The starting design is a helical minibinder of 78 residues that lays its fourth helix against a DsrE family protein from Undibacterium.

Target: MTKSLLLAGSLLLSGIASADSYVEPKITHATYGDVNIVVPVTSGDSSVWQLKLANIQNAMNAAQQFGGHLSVKVVNYGPGLELLAQKNNGIAKAVNDLRARGVQFLVCDQTLKRMNLDFHTLNGVSDTDVVPAGFLEVGWLQTQQYKVDPMN

Starting design: MSSLSYSEIIDRLEDGELDREEVFEALAELVEGEGLEFTVSAFLKEARRQYPEDAADEEELAYLRSVAIRFYFWYQEQ

Predicted structure:
């Protein structure tokens, strides 16, 4: 006499961790229209670069979603020049993606002169991207309907 | 012990024998003898000699250029 005991195990999939997770809000907003922002980059800190580049990308997407168009010029001077020395990495990809979306990355000639640095060695920089002084350019763009990103 | 040469600094950075802060200290010793702008130019000249722009080493040259830019502003803040 062979006794076969078949134990059928129930596998309960408790699939979902309790969430402090994002819940999609119902957002209403007036149309943004045309918005112009000048973004100074004066830090050599890659976490500052990452935050600023991500914020520009997110803001361009939000403007498009809510009936607007965001124009951005990034002005790199002092330690911020190092942003445009990045190549073949995640920072360079973010710069290139934003440039493909029409963001201009400007470079301070005073910083180039002090370092004796050829602007052709910087990521995607041409003659028309070099400005006489980054500090002055941020001020001048504000006379040209750009608002400044005050974040350091 | 004498100061490291520009080629020794780059070689040891590439080999992992020096981290970036140790590279800055080594370059700062050369600044005492040659001045900041000459030291940065000479470092970049050596970097271009080891990693020519028309070779497959563009990524490494870009990294060394980034190091030079960071050193320049680090030194001025000391």
């Amino acid at each position: 006499m062979t006794k076969s005991l078949l134990l059928a195990g129930s596998l309960l999939l408790s699939g979902i961790a309790s969430a402090d997770s994002y819940v999609e809000p119902k957002i209403t907003h007036a149309t943004y229209g045309d918005v112009n922002i000048v973004v100074p980059v004066t830090s050599g800190d890659s976490s500052v670069w990452q935050l600023k580049l991500a914020n520009i990308q997110n803001a361009m997407n939000a403007a498009q979603q809510f009936g607007g168009h965001l124009s951005v010029k990034v002005v790199n001077y002092g330690p911020g020049l190092e942003l445009l020395a990045q190549k073949n990495n995640g920072i360079a990809k973010a710069v290139n993606d934003l440039r493909a979306r029409g963001v201009q990355f400007l470079v301070c000639d005073q910083t180039l002169k002090r370092m004796n640095l050829d602007f052709h060695t910087l990521n995607g920089v041409s003659d028309t991207d070099v400005v006489p002084a980054g500090f002055l350019e941020v001020g001048w763009l504000q006379t040209q309907q750009y608002k400044v990103d005050p974040m350091n | 012990m004498s100061s490291l040469s520009y080629s020794e600094i780059i070689d040891r950075l590439e080999d992992g024998e020096l981290d970036r802060e140790e590279v800055f200290e080594a370059l700062a010793e050369l600044v005492e003898g040659e001045g900041l702008e000459f030291t940065v130019s000479a470092f970049l000249k050596e970097a271009r000699r080891q990693y020519p722009e028309d070779a497959a080493d563009e990524e490494e040259l870009a990294y060394l250029r980034s190091v030079a830019i960071r050193f320049y502003f680090w030194y001025q803040e000391q």

Early in that helix, the binder's Glu58, Glu59 and Ala62 meet the target loop holding Lys87 and Asn88. Midway, Arg65 reaches target Thr121, while Ser66, Ile69 and Arg70 gather around target Glu82. Further along, Tyr72 lies on target Arg114 and Met115, and Phe73 on target Gly78, Pro79 and Thr111. All structures here are computed, and every outcome comes from comparing predictions, not from measurement.

The first candidate carries Y72I, and predicted affinity falls sharply. The binder's Tyr72 rests on target Arg114 and Met115, whereas the isoleucine variant cannot be placed reliably. A short, branched side chain probably cannot replace the broad ring. The starting sequence remains the working design.

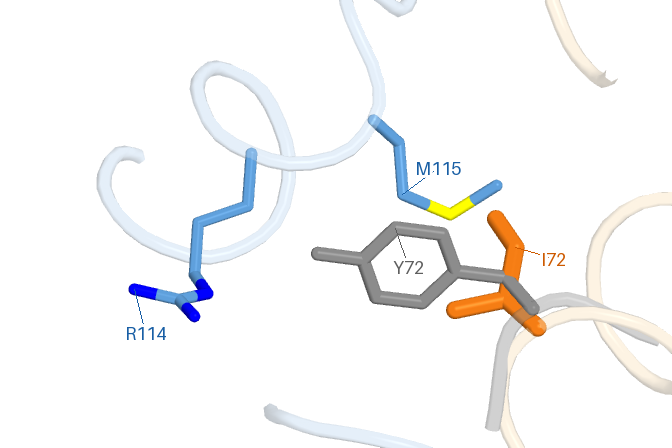
Y72I laid onto the earlier pose, with the old side chain gray, the new one orange, and target Arg114 and Met115 blue. Throughout, dashed lines are the polar contacts of just the one model drawn; the text follows the consensus of the predictions, so the two can differ.

With A62W, the modelled complex seems more tightly bound. Alanine touches only target Lys87; tryptophan adds Ala85, Thr121, Leu122 and Asn123. The indole appears to bridge two stretches of the target, outweighing some packing lost by the binder's Glu58 and Arg65. The swap enters the working design.

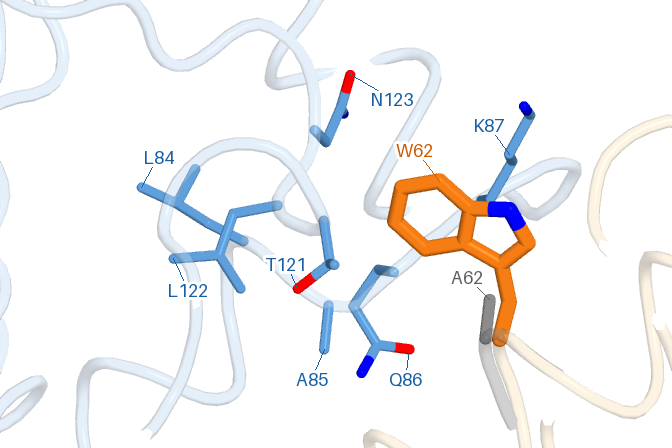
A62W among target Ala85, Lys87, Thr121, Leu122 and Asn123.

Relative to the working design, E59T is predicted to give an equivalent binder. Threonine loses glutamate's packing against target Asn88 but keeps a hydrogen bond to it, so length and charge seem dispensable here. Glu59 stays.

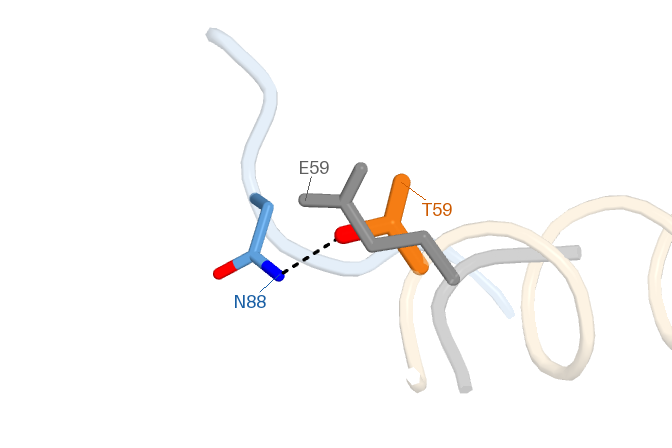
E59T beside target Asn88.

Once R70S is in the sequence, expected affinity is about unchanged. Arginine forms a salt bridge with target Glu82 and a hydrogen bond to the Gly44 backbone; serine only grazes Glu82. The binder's Arg20 now pairs with that glutamate, which may compensate. The swap is not adopted.

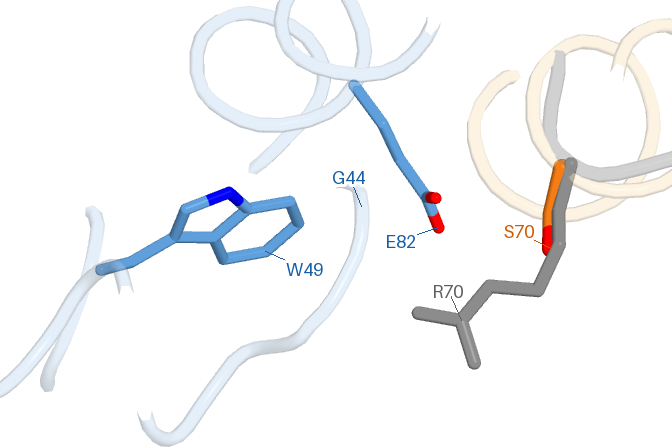
R70S near target Gly44, Trp49 and Glu82.

R65H leaves the computed complex more loosely bound. Histidine still lies against target Thr121 but loses arginine's hydrogen bond to its backbone, plausibly for lack of reach. The binder keeps Arg65.

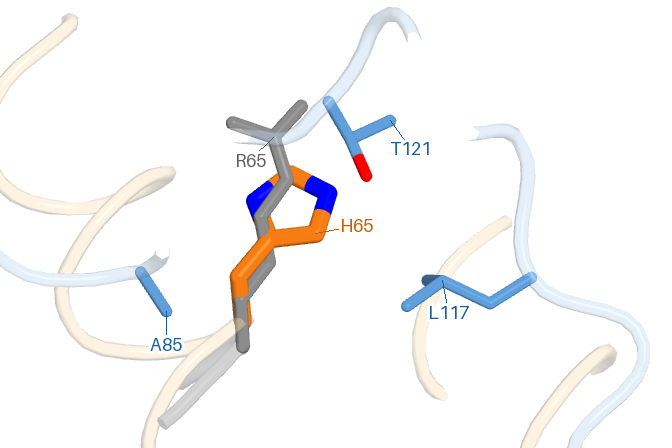
R65H with target Ala85, Leu117 and Thr121.

Together, W62S and R70F make a far poorer binder in the prediction. Serine gives up tryptophan's broad contact and merely brushes target Thr121. Phenylalanine trades arginine's polar bonds for packing against target Leu81, Glu82, Ala85, Met115 and Leu117, and the binder sits differently. Neither swap can be blamed alone, and both are dropped.

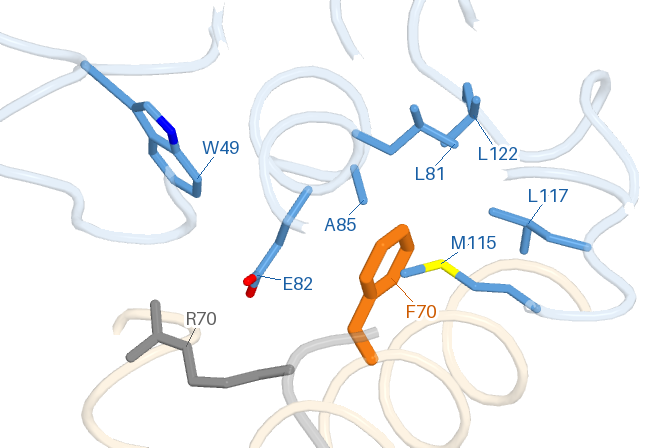
R70F among target Leu81, Glu82, Ala85, Met115 and Leu117.

With Q76E in place, predicted affinity is higher. Glutamine hardly reaches target Arg114, while glutamate, similar in size but negative, forms a salt bridge with it. That pairing likely explains the gain, even though the binder's Phe73 loses contact with target Met115. Q76E joins A62W in the working design.

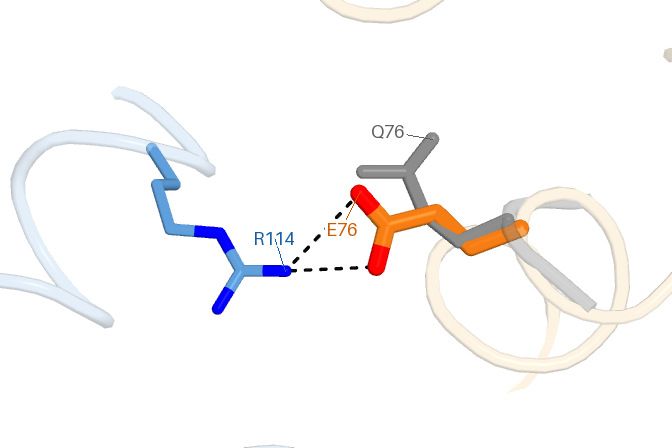
Q76E beside target Arg114.

With E58K, the modelled complex seems looser. The binder's Glu58 forms a salt bridge with target Lys87, but lysine finds no lasting partner. Reversing the charge removes an attraction and may add repulsion, so Glu58 is retained.

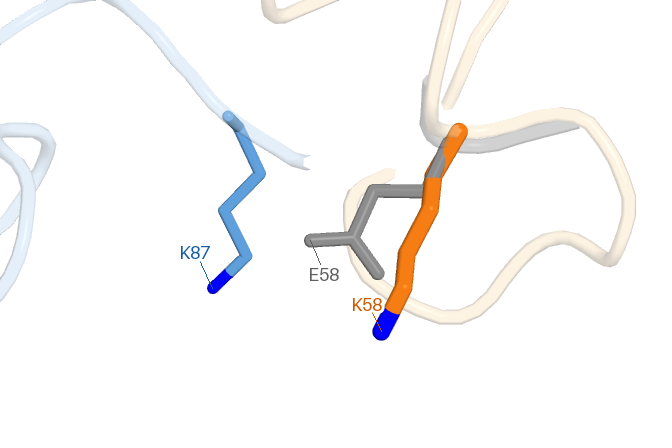
E58K beside target Lys87.

Compared with the working design, R70V is expected to bind far more poorly, and is discarded. Valine touches target Glu82 but loses the salt bridge and the bond to target Gly44. Serine loses those too without penalty, so they cannot be the whole explanation. No substitute bridge from the binder's Arg20 appears here, and a greasy, branched group may sit badly beside a carboxylate.

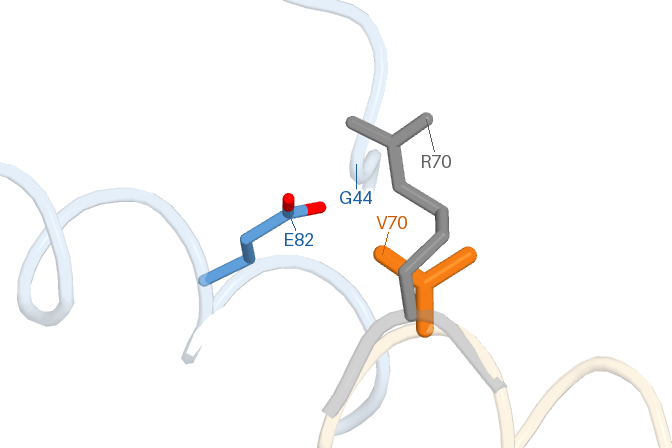
R70V near target Gly44 and Glu82.

Once W62A restores the original alanine, computed affinity is much lower. Contacts with target Ala85, Leu122 and Asn123 vanish, leaving only Lys87, and the binder's Arg65 again lies near that like charge. The reversal supports the value of a large side chain here, and Trp62 stays.

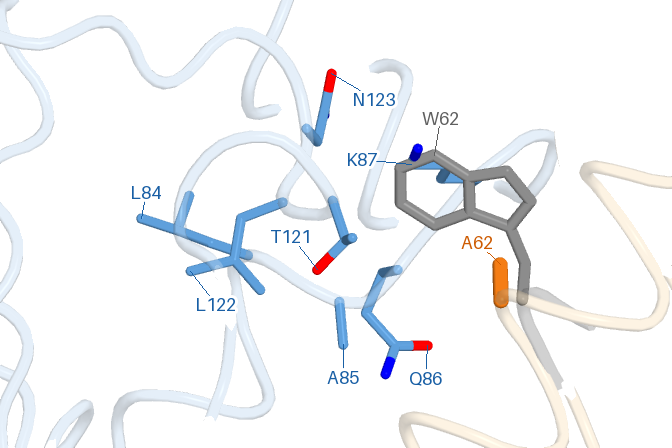
W62A among target Ala85, Lys87, Leu122 and Asn123.

The pair S41I and E53A loosens the predicted complex. On the binder's third helix, isoleucine replaces serine's hydrogen bond to target Asn116 with simple packing. In a binder loop, alanine loses glutamate's faint contact with target Thr121. The missing hydrogen bond is a plausible cause, but the effects cannot be separated. Neither swap is kept.

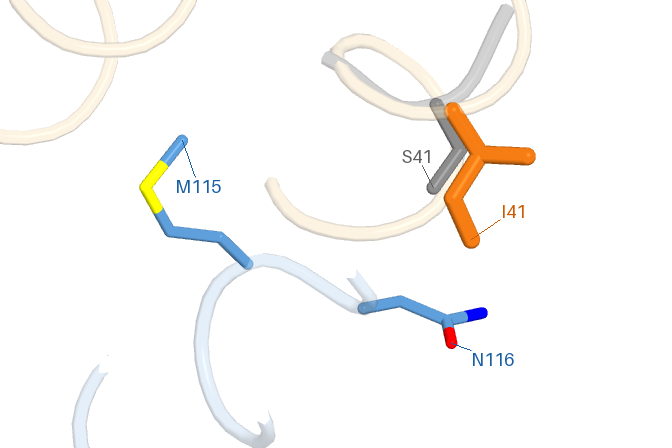
S41I beside target Met115 and Asn116.

E17D yields a binder modelled as equivalent to the working design. Neither acid holds a steady contact with the target from this loop position. The binder's Phe73 regains target Met115 without evident benefit, and Glu17 remains.

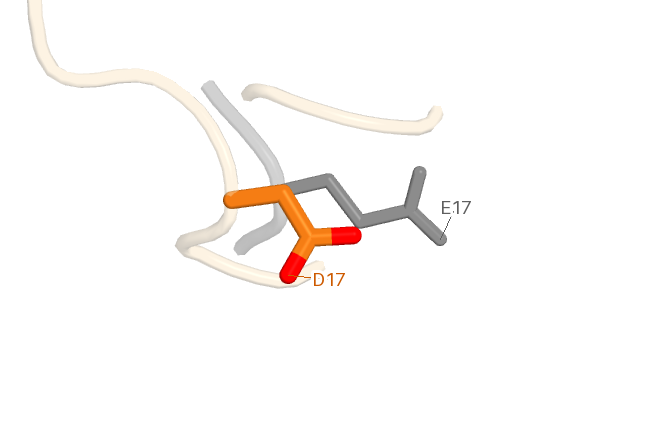
E17D, with no target residue close enough to draw.

After F73W, expected affinity is essentially the same. Tryptophan keeps target Gly78 and Pro79, exchanges Thr111 for Arg114 and Met115, and donates a hydrogen bond to the Gly78 backbone. The contacts do not explain why these additions bring no gain. Either ring seems acceptable, and the working design keeps Phe73.

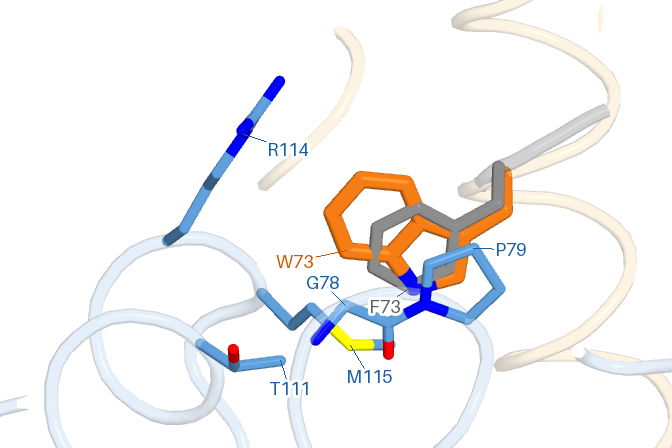
F73W with target Gly78, Pro79, Thr111, Arg114 and Met115.

With L44I and F73I, the complex is predicted to be far more loosely bound. Beforehand, the binder's Leu44 just skims target Leu117, while Phe73 covers target Gly78, Pro79 and Thr111. Afterwards, no dependable arrangement emerges. Losing the ring is the likelier cause, though neither swap is tested alone. Both are set aside.

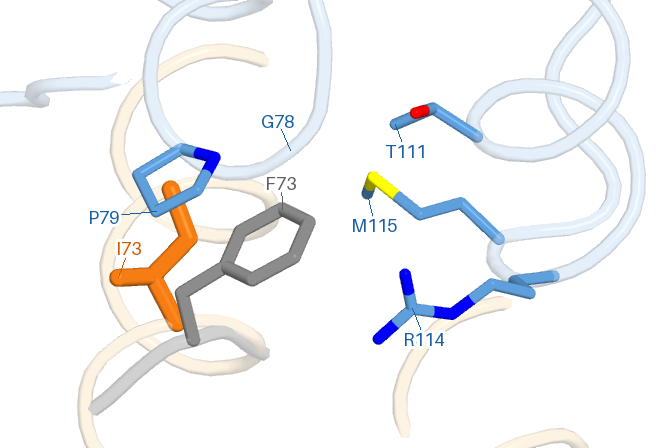
F73I laid onto the earlier pose, near target Gly78, Pro79 and Thr111.

Relative to the working design, R48E with R70S makes a better predicted binder. Arg48 has no stable target contact, and its replacement only grazes target Thr121. Serine again surrenders arginine's bonds to target Gly44 and Glu82, and the binder's Arg20 again takes over the salt bridge. Elsewhere, Trp62 gains target Thr121, Arg65 loses its hydrogen bond there, and Phe73 shifts from target Thr111 to Met115.

Since R70S alone is neutral in an earlier background, the gain may come from R48E or from the combination; the contacts do not settle it. Both swaps are carried forward.

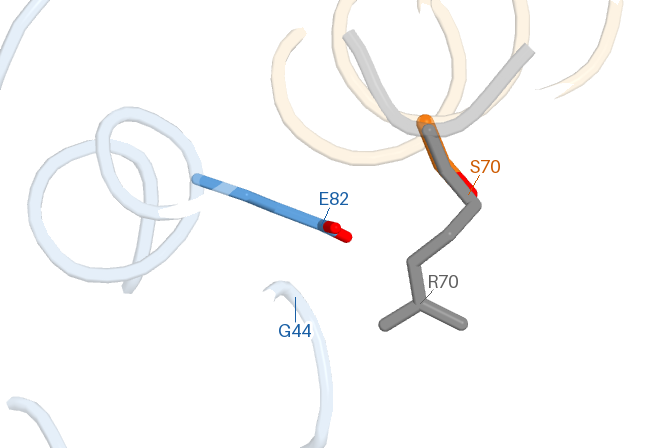
R70S near target Gly44 and Glu82.

Once Y6F is in the sequence, computed affinity is about level. Neither ring engages the target from the binder's first helix, so removing the hydroxyl presumably matters little. Tyr6 stays.

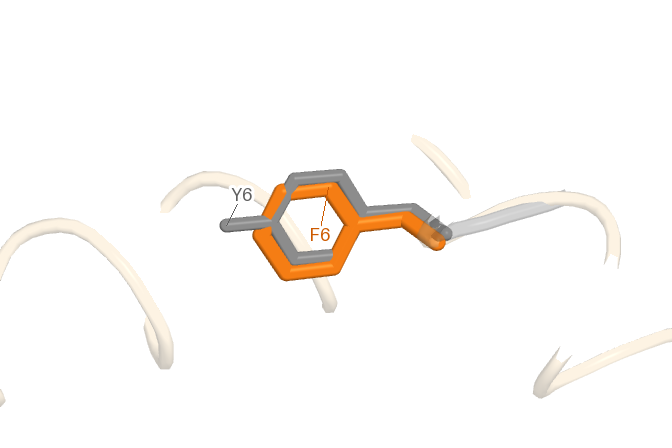
Y6F, with no target residue near enough to show.

With I69K, the modelled complex seems much more weakly held. The binder's Ile69 nestles among target Leu81, Glu82, Met115 and Leu117, whereas the lysine variant has no trustworthy placement. Burying a charge in this largely hydrophobic patch is probably costly, even with a glutamate nearby. The swap is rejected.

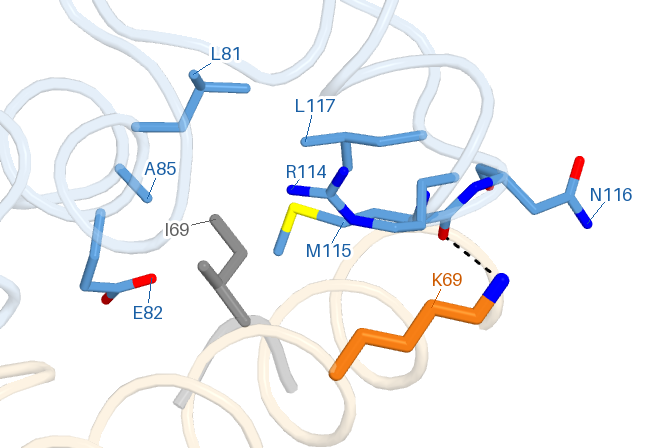
I69K among target Leu81, Glu82, Met115 and Leu117.

The candidate combining W62F and Y72N is predicted to be a poorer binder. Phenylalanine touches the same target residues as tryptophan, though with a smaller ring. Asparagine keeps target Met115 but loses tyrosine's packing on Arg114 and its hydrogen bond to that residue's backbone. This echoes Y72I, but a cost from W62F cannot be excluded. Neither is adopted.

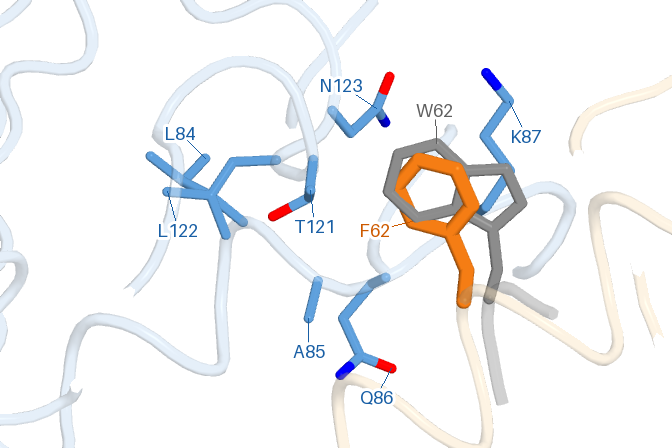
W62F among target Ala85, Lys87, Thr121, Leu122 and Asn123.

The best design overall carries R48E, A62W, R70S and Q76E. It is predicted to bind far better than the start, and its interface is modelled with confidence.

Final design: MSSLSYSEIIDRLEDGELDREEVFEALAELVEGEGLEFTVSAFLKEAERQYPEDAADEEELWYLRSVAISFYFWYEEQ

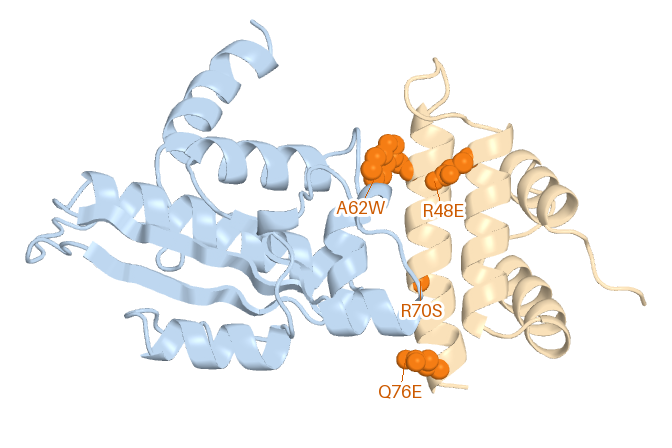
The final complex, with the target pale blue, the binder pale orange and the side chains that differ from the start as orange spheres.

For this target, the predictions favor a binder helix with a hydrophobic, aromatic-rich face. Position 62 wants a large ring, with tryptophan spanning target Ala85, Lys87 and Thr121 through Asn123. Position 69 wants a nonpolar side chain against target Leu81, Met115 and Leu117. Tyrosine suits position 72, over target Arg114 and Met115, and either phenylalanine or tryptophan suits position 73, over target Gly78 and Pro79.

Around that face, they favor complementary polar groups: glutamates at 58 and 76 for target Lys87 and Arg114, and arginine over histidine at 65, beside target Thr121. Target Glu82 appears to want an arginine partner, supplied either from position 70 or, when that is serine, from position 20. The binder's Ser66 hydrogen bonds to target Glu82 and Gln86, though no swap tests it. The changes to avoid are a small residue at 62, lysine at 58 or 69, valine at 70, and loss of the ring at 72 or, probably, at 73.